Client: The target is a RanBP2-type domain-containing protein from the Fusarium solani species complex: MVKQKEIRDDHKKWRCMQMFRTEVRCYRYNDMDIKQCANCKAKRDAGDEAINANLDKIGKLDRVEKDGTEWWEYD

The starting antibody Fv, numbered sequentially along each chain, is: VH: DVQLKQSGSSLVQPSQSLSVTCTVSGFSLTDYGVHWVRQSPGKGLEWLGVIYYDGDTDYNAAFISRLSITKDNSKSQVFFKMNSLQARDTAIYYCARALGYQSKNSPPLYWGQGTSVTVSS VL: DIQVTQTPSSLSASLGGKVTITCKTSQDVLNFFAWYQHKPGKGPRLLIHYADELIPGIPSRFSGSGSGRDYSFSISNLEPEDIATYYCLQYFSGPTFGGGTKLEIK

Predicted complex (target, then binder):
């Protein structure tokens, strides 16, 4: 499993997977140029999904370092 | 490419059962749910039920007593069965893959070709 | 069950014009809300999901908005191919379609 900082060319969006209400996962799709979910306002964080232009899941955010560096694991 | 292919049209006698098989390709039934929707002249589009990626089901309350949705993940097939059909059940029945990967709040996105069902009067 | 009331049931509008269709739900559906186009002889086409997010490939003259229990859908710069019946769908709990809106272009 390869974890990388480099954003794949087909990685266009991210899907917020954070819980924003009891038992309700957000599921909002966001453009990659924003790091705060447009729906629930959570910062992009581990477990959020990498999404291509066709809304297919192509990976996940593995971790975010203290300095904000993101490590992605592509499928 | 995502495809959902449905079993063909049927003519059904009153009180008989309808069975429709939806054979899918281009995705795994362990990754996406499959909705069932019908279109009738009198009511437009009606949601009937869904089988989720994990095998859980939800049904429209109006149909729950006579509707069963099951699947075989290894065969990429979803099975729709509705009992006790009447004339008002004449409609085109669709299966449709949900939009979101492993999501239970996800609308139909990719549709089968439809199965025309006529219940004789 | 969550009830959905769609208005109007039919519309007539001019080419190049704008139309708006509204749906009200019986409870908050948390933006799990979608809009479909349905033409005779074809399966439904998902246009908008999550209240305001266009499906890839759908023209930007289609738009959605709303939250809570009140949702709106608009078509700008109407074209002849927009003749169809439009449906809203809540998909928060036990999905429910609205009653539909038949659009004609005069």
């Amino acid at each position: 499993m390869v974890k990388q900082k480099e954003i794949r060319d087909d990685h266009k969006k991210w899907r917020c997977m954070q819980m924003f209400r009891t038992e309700v996962r957000c599921y909002r799709y966001n453009d990659m140029d924003i790091k705060q979910c447009a729906n629930c306002k959570a910062k992009r964080d581990a477990g959020d999904e990498a999404i291509n232009a066709n809304l297919d899941k192509i990976g996940k955010l593995d971790r975010v370092e203290k300095d904000g560096t993101e490590w992605w694991e592509y499928d | 490419d995502v495809q959902l292919k449905q079993s063909g049209s049927s003519l059904v006698q009153p009180s008989q059962s309808l069975s429709v098989t939806c054979t899918v390709s281009g995705f795994s039934l362990t990754d996406y749910g499959v909705h069932w929707v019908r279109q009738s002249p009198g009511k437009g589009l009606e949601w009937l039920g869904v089988i989720y990626y994990d095998g859980d089901t939800d049904y429209n309350a109006a149909f729950i007593s006579r509707l069963s949705i099951t699947k075989d993940n290894s065969k990429s097939q979803v099975f729709f069965k509705m009992n006790s059909l009447q004339a008002r059940d004449t409609a085109i029945y669709y299966c449709a893959r949900a939009l979101g990967y492993q999501s239970k709040n996800s609308p139909p996105l990719y549709w089968g070709q439809g199965t025309s069902v006529t219940v004789s009067s | 069950d969550i009830q959905v009331t769609q208005t109007p049931s039919s519309l007539s509008a001019s080419l190049g014009g704008k139309v708006t269709i509204t749906c009200k739900t019986s409870q908050d559906v948390l933006n799990f809300f979608a809009w479909y186009q349905h033409k005779p002889g074809k399966g439904p086409r998902l246009l908008i999901h999550y209240a305001d997010e266009l499906i890839p490939g759908i023209p930007s003259r289609f738009s959605g908005s709303g939250s809570g229990r009140d949702y709106s859908f608009s078509i700008s710069n109407l074209e002849p191919e927009d003749i169809a019946t439009y449906y809203c769908l809540q998909y928060f709990s036990g999905p429910t379609f609205g009653g539909g809106t038949k659009l004609e272009i005069k």

Consultant: All structures and binding effects here are computed, not measured.

Client: What does HC S103T/LC Y50T do? HC Ser103 hydrogen-bonds to target Arg15 and touches Tyr27. LC Tyr50 lies against target Tyr27, Arg28 and Asn39, hydrogen-bonding to Asn39 and the Cys26 backbone.

Consultant: Predicted binding is about the same, so the starting design remains the parent. HC Thr103 keeps serine's contacts, probably through its hydroxyl. LC Thr50 touches only target Arg28, and HC Leu99 loses target Leu55. The contacts don't explain why these losses are tolerated.

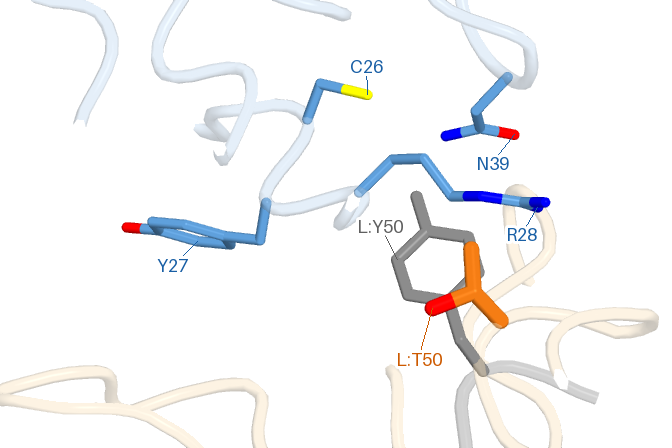
LC Y50T is shown with the old side chain gray, the new one orange, and target Cys26, Tyr27, Arg28 and Asn39 blue. In every panel, a dashed line is a polar contact in that particular model; the text goes by what most predictions agree on, which may be fewer bonds.

Client: And HC N105S? That CDR-H3 asparagine rests against target Tyr27.

Consultant: Predicted binding is weaker, and the parent stays. The variant cannot be placed reliably, but serine may be too short to reach the ring.

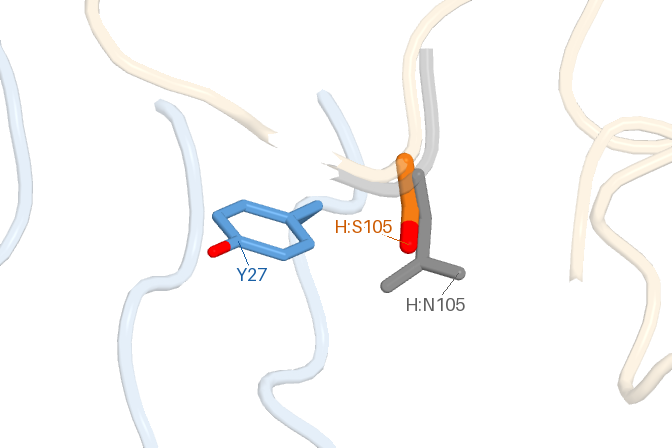
HC N105S is shown beside target Tyr27.

Client: What about HC N105R, at that same contact?

Consultant: It comes out ahead in the prediction and becomes the parent. Arginine also touches target Tyr27, and its long chain and flat guanidinium may cover the ring better.

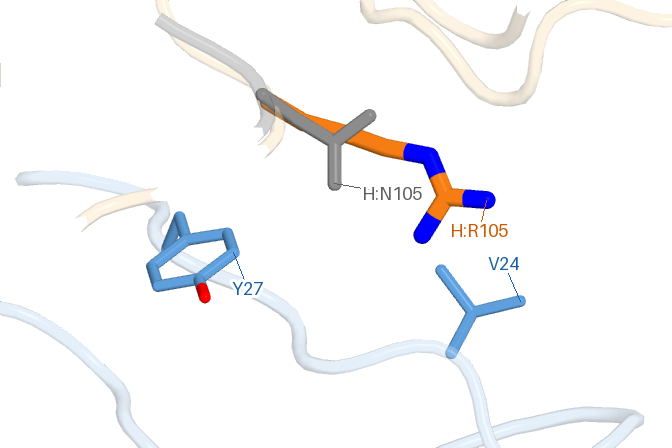
HC N105R appears with target Val24 and Tyr27.

Client: HC Tyr101 packs against target Lys57 and makes a backbone hydrogen bond to target Arg15. How does HC Y101F fare?

Consultant: Predicted affinity is essentially unchanged, so tyrosine stays. Phenylalanine keeps both contacts, suggesting the hydroxyl contributes little.

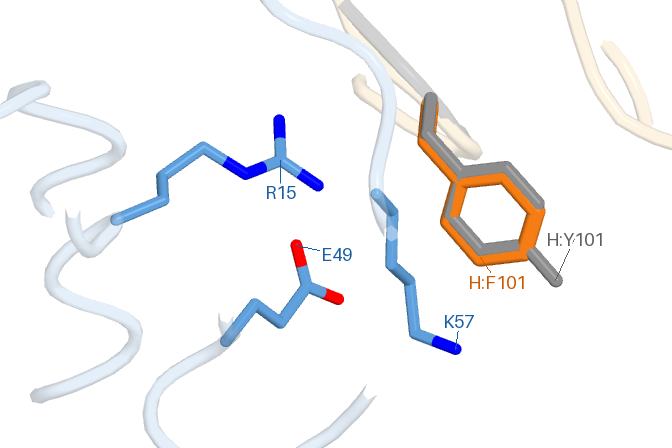
HC Y101F is drawn with target Arg15, Glu49 and Lys57.

Client: What about LC F32H/I55T? LC Phe32 sits against target Val24, while LC Ile55 grazes target Leu55.

Consultant: The pair is predicted to bind far worse and is dropped. No dependable binding geometry emerges. Both replacements put polar groups near hydrophobic target residues, a plausible cost, but their effects cannot be separated.

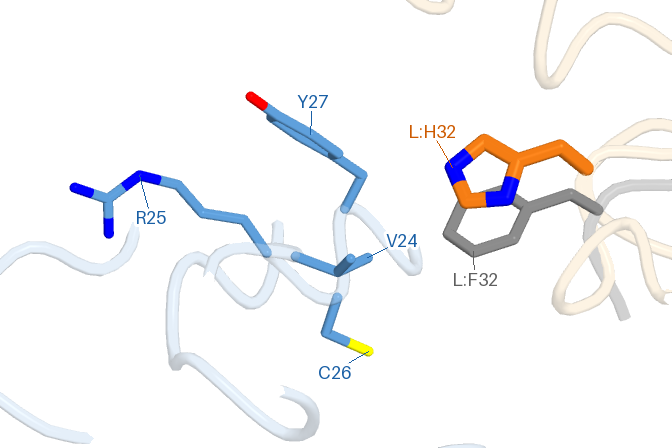
LC F32H is shown with target Val24, Arg25, Cys26 and Tyr27.

Client: And LC Y50E/P56M? LC Tyr50 contacts target Cys26, Tyr27, Arg28 and Asn39, and LC Pro56 meets target Leu55.

Consultant: Predicted affinity is much lower, so the parent stands. The complex is too uncertain to read. Losing the aromatic surface, proline's rigidity or both could unsettle CDR-L2.

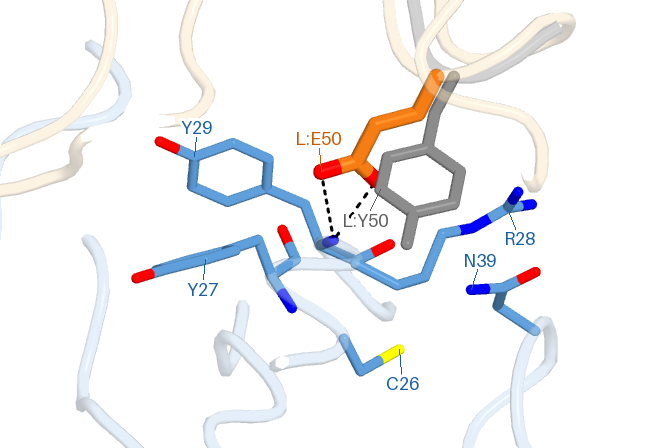
LC Y50E appears with target Cys26, Tyr27, Arg28, Tyr29 and Asn39.

Client: LC Asp52 forms a salt bridge with target Arg28. What does LC D52E do?

Consultant: It is predicted to diminish binding sharply, and aspartate stays. There is no trustworthy structure to inspect. Since the charge is unchanged, the extra methylene may misplace the carboxylate or crowd the loop.

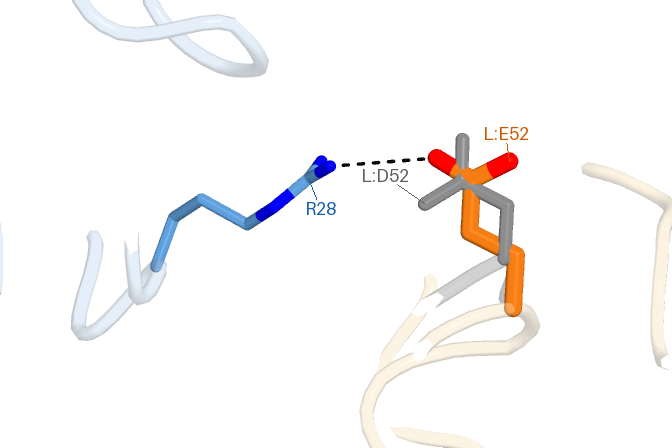
LC D52E is drawn beside target Arg28.

Client: Its neighbor LC Glu53 packs against target Arg28 and also forms a salt bridge with it. How about LC E53D?

Consultant: Predicted binding is stronger, making this the parent. Aspartate only brushes target Lys13, Arg28 and Tyr29, and the salt bridge is gone, so the contacts don't explain the gain. A shorter side chain might ease crowding.

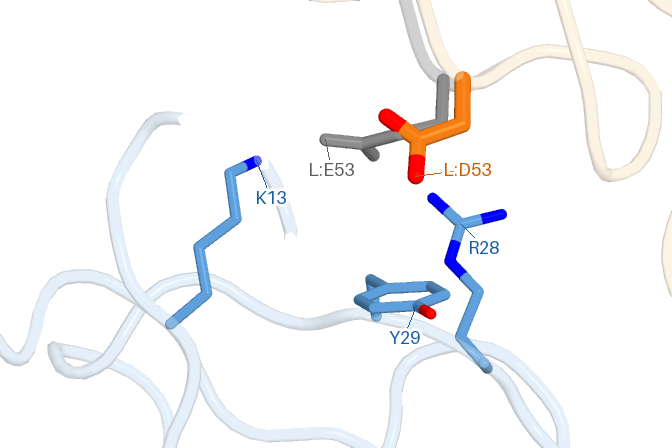
LC E53D is shown with target Lys13, Arg28 and Tyr29.

Client: What does HC Y101F do on this parent, where the tyrosine still contacts target Arg15 and Lys57?

Consultant: It comes out level in the prediction and is not kept. Both contacts persist, again suggesting that the ring suffices.

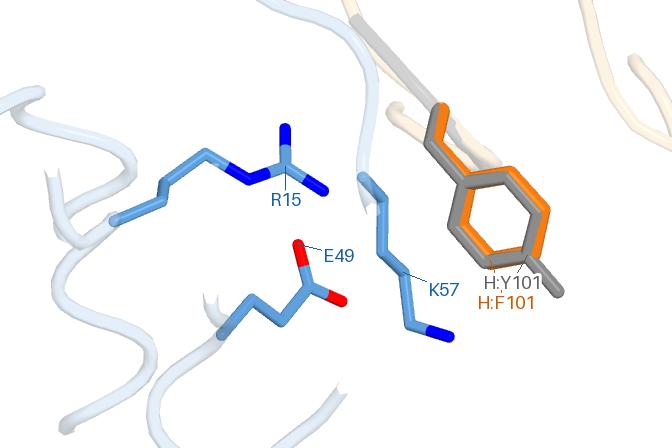
HC Y101F appears with target Arg15, Glu49 and Lys57.

Client: And LC V29T? That CDR-L1 valine has no consistent target contact.

Consultant: Predicted binding hardly moves, so valine remains. Threonine makes no lasting contact either, and its similar shape probably suits the loop.

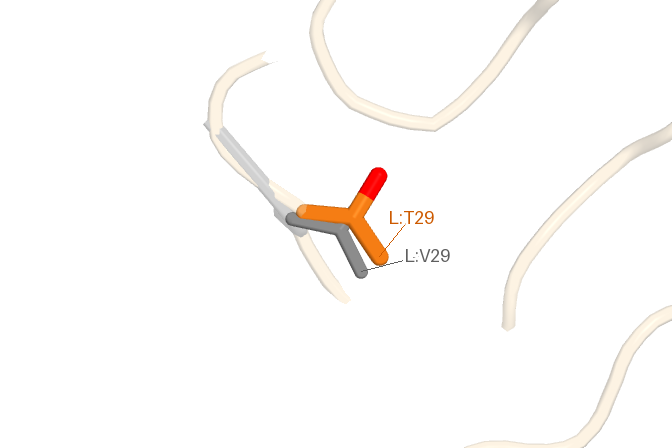
LC V29T is shown with no target residue close enough to draw.

Client: What about HC Y101R, replacing the ring that lies against target Lys57?

Consultant: This variant falls far behind in the prediction and is discarded. The backbone bond to target Arg15 survives, but the Lys57 packing disappears. HC Ser103 also loses its bond to target Arg15, HC Arg105 leaves target Tyr27, and LC Tyr50 stops packing against target Cys26. Losing the ring may shift CDR-H3, with charge repulsion possibly adding to the cost.

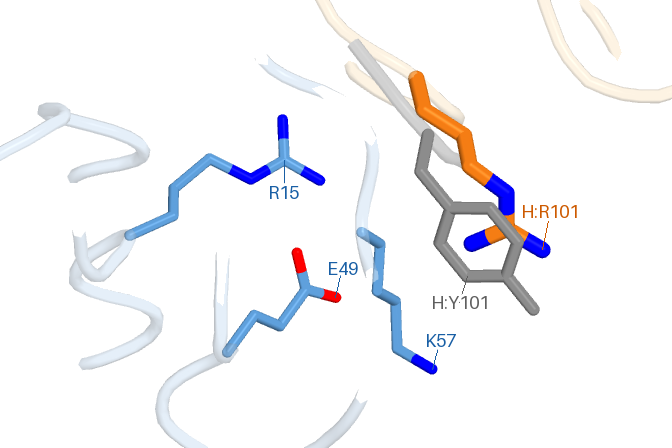
HC Y101R is drawn with target Arg15, Glu49 and Lys57.

Client: And HC D58E/Y101Q? HC Asp58, in CDR-H2, has no regular target partner, while HC Tyr101 has target Arg15 and Lys57.

Consultant: Predicted binding is much weaker, and neither replacement is kept. HC Glu58 stays unengaged. HC Gln101 retains the backbone bond but loses target Lys57, and the HC Ser103 hydrogen bond and HC Arg105 packing vanish again. Because glutamine is neutral, this resemblance points to the missing ring, although HC D58E may contribute.

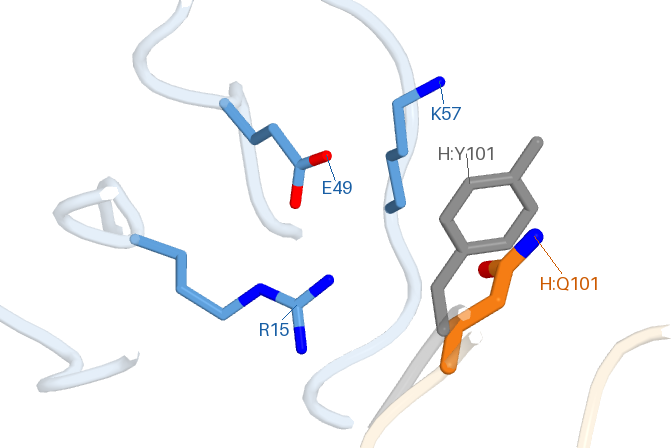
HC Y101Q is shown with target Arg15, Glu49 and Lys57.

Client: LC Leu30 nestles against target Arg21 and Val24. What happens with LC L30W?

Consultant: Predicted affinity is lower, so leucine stays. Tryptophan touches target Phe20 and Arg21 but gives up Val24, perhaps because it is too bulky to sit where leucine does.

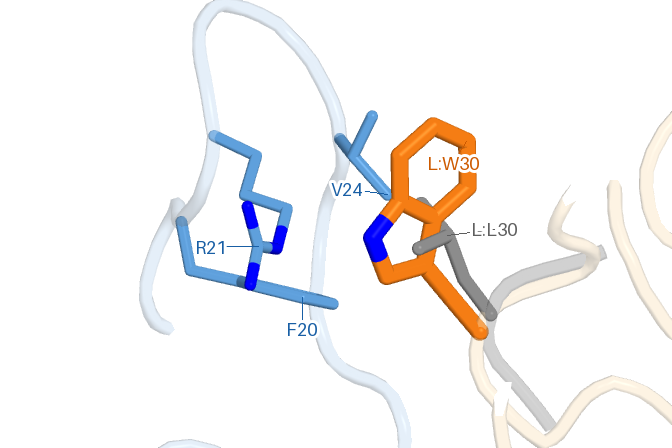
LC L30W appears with target Phe20, Arg21 and Val24.

Client: How about HC Y32H/G100H? HC Tyr32 skims target Asp56, and HC Gly100 lightly contacts target Arg15 and Tyr29.

Consultant: The variant is predicted to bind far worse and is set aside. Its placement on the target is unresolved. Glycine may provide clearance or a backbone turn that histidine cannot, but either replacement could be responsible.

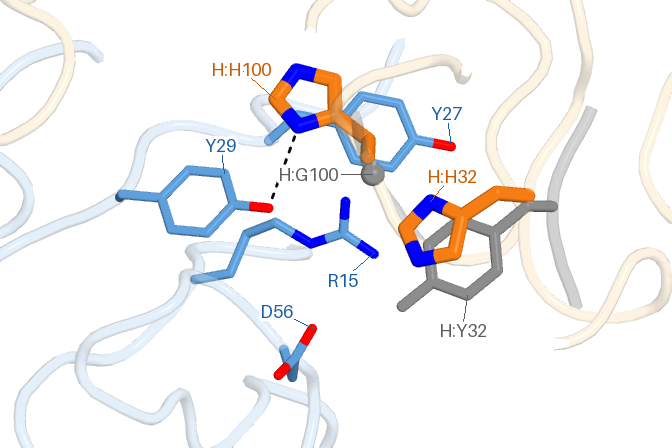
HC Y32H/G100H is drawn with target Arg15, Tyr27, Tyr29 and Asp56.

Client: And HC D56K/Y101F? HC Asp56, in CDR-H2, makes no persistent target contact, and HC Tyr101 meets target Arg15 and Lys57.

Consultant: Together they are predicted to boost binding, and both enter the parent. HC Phe101 keeps tyrosine's contacts, HC Lys56 finds no steady partner, and HC Lys104 gains a backbone hydrogen bond to target Tyr27. HC Y101F alone is neutral on the same parent, which suggests the gain comes from HC D56K or the combination, perhaps through an indirect effect on CDR-H3.

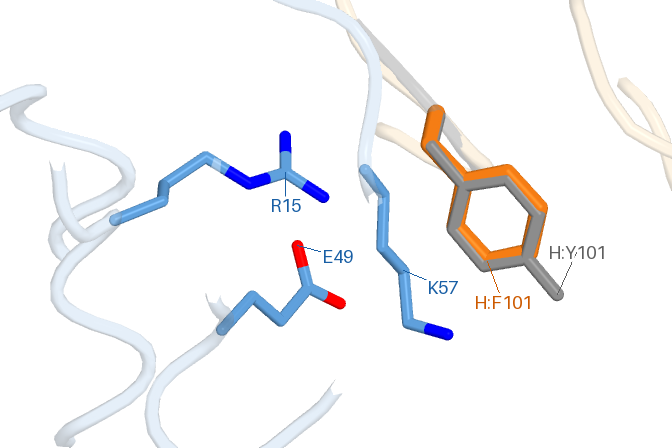
HC Y101F is shown with target Arg15, Glu49 and Lys57.

Client: What does LC Y50I do? The tyrosine still spans target Cys26, Tyr27, Arg28 and Asn39.

Consultant: Predicted binding is weaker, so tyrosine stays. Isoleucine touches only target Arg28. LC Asp53 gains packing and a salt bridge with that arginine, but HC Lys104 loses its bond to target Tyr27 and LC Phe92 loses target Val24. The earlier threonine variant tolerates losing the ring, so these wider losses or isoleucine's lack of a hydroxyl may matter.

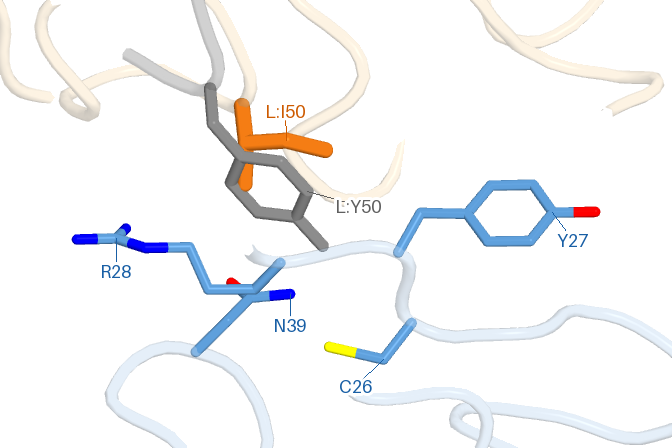
LC Y50I appears with target Cys26, Tyr27, Arg28 and Asn39.

Client: What about HC S103W/LC Y50E? HC Ser103 contacts target Arg15 and Tyr27, and LC Tyr50 has the partners just mentioned.

Consultant: Predicted affinity is far lower, and the parent is retained. No reliable arrangement emerges. Tryptophan may overfill serine's space, or glutamate may be poorly accommodated, as it appears in another much weaker variant. Neither is tested alone.

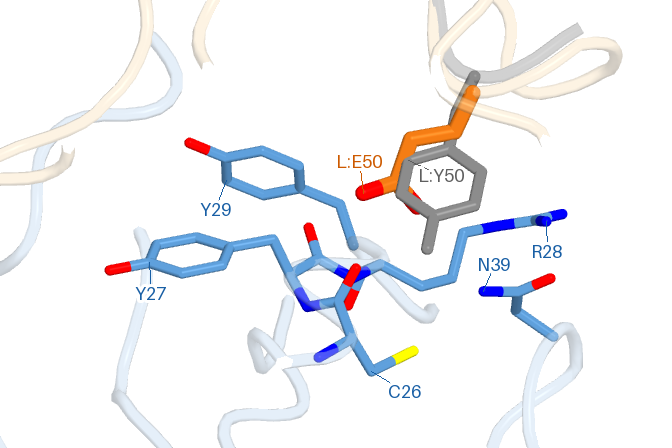
LC Y50E is drawn with target Cys26, Tyr27, Arg28, Tyr29 and Asn39.

Client: Which design is best overall?

Consultant: The one carrying HC D56K/Y101F/N105R and LC E53D. It is predicted to bind far better than the start, with a confidently modelled interface: VH: DVQLKQSGSSLVQPSQSLSVTCTVSGFSLTDYGVHWVRQSPGKGLEWLGVIYYDGKTDYNAAFISRLSITKDNSKSQVFFKMNSLQARDTAIYYCARALGFQSKRSPPLYWGQGTSVTVSS VL: DIQVTQTPSSLSASLGGKVTITCKTSQDVLNFFAWYQHKPGKGPRLLIHYADDLIPGIPSRFSGSGSGRDYSFSISNLEPEDIATYYCLQYFSGPTFGGGTKLEIK

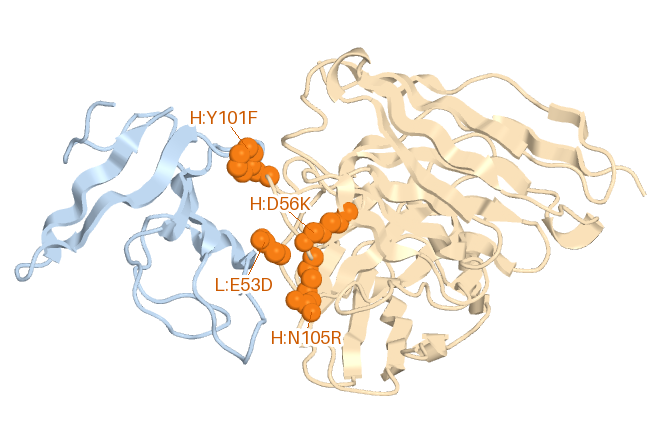
The final complex shows the target in pale blue and the binder in pale orange, with side chains that differ from the start as orange spheres.

Client: What does this target want from a binder?

Consultant: In CDR-H3, the predictions favor an aromatic ring at HC 101 against target Lys57, a small hydroxyl side chain at HC 103 for target Arg15, and arginine at HC 105 on target Tyr27. HC Leu99 covers target Tyr29 and Leu55. Lysine at HC 56 is favored alongside HC Phe101, without steady contact of its own.

In the light chain, they favor short acidic side chains at LC 52 and 53 near target Arg28. LC Leu30, Phe32 and Phe92 give target Val24 hydrophobic company. LC Tyr50 spans target Cys26 to Arg28 and Asn39, though threonine is tolerated there alongside HC S103T.

The predictions argue against removing the HC 101 ring, shortening HC 105 to serine, lengthening LC Asp52, or placing tryptophan at LC 30 or isoleucine at LC 50. Glutamate at LC 50, histidine at LC 32 or HC 100, and tryptophan at HC 103 also look unfavorable, but that evidence comes only from paired replacements.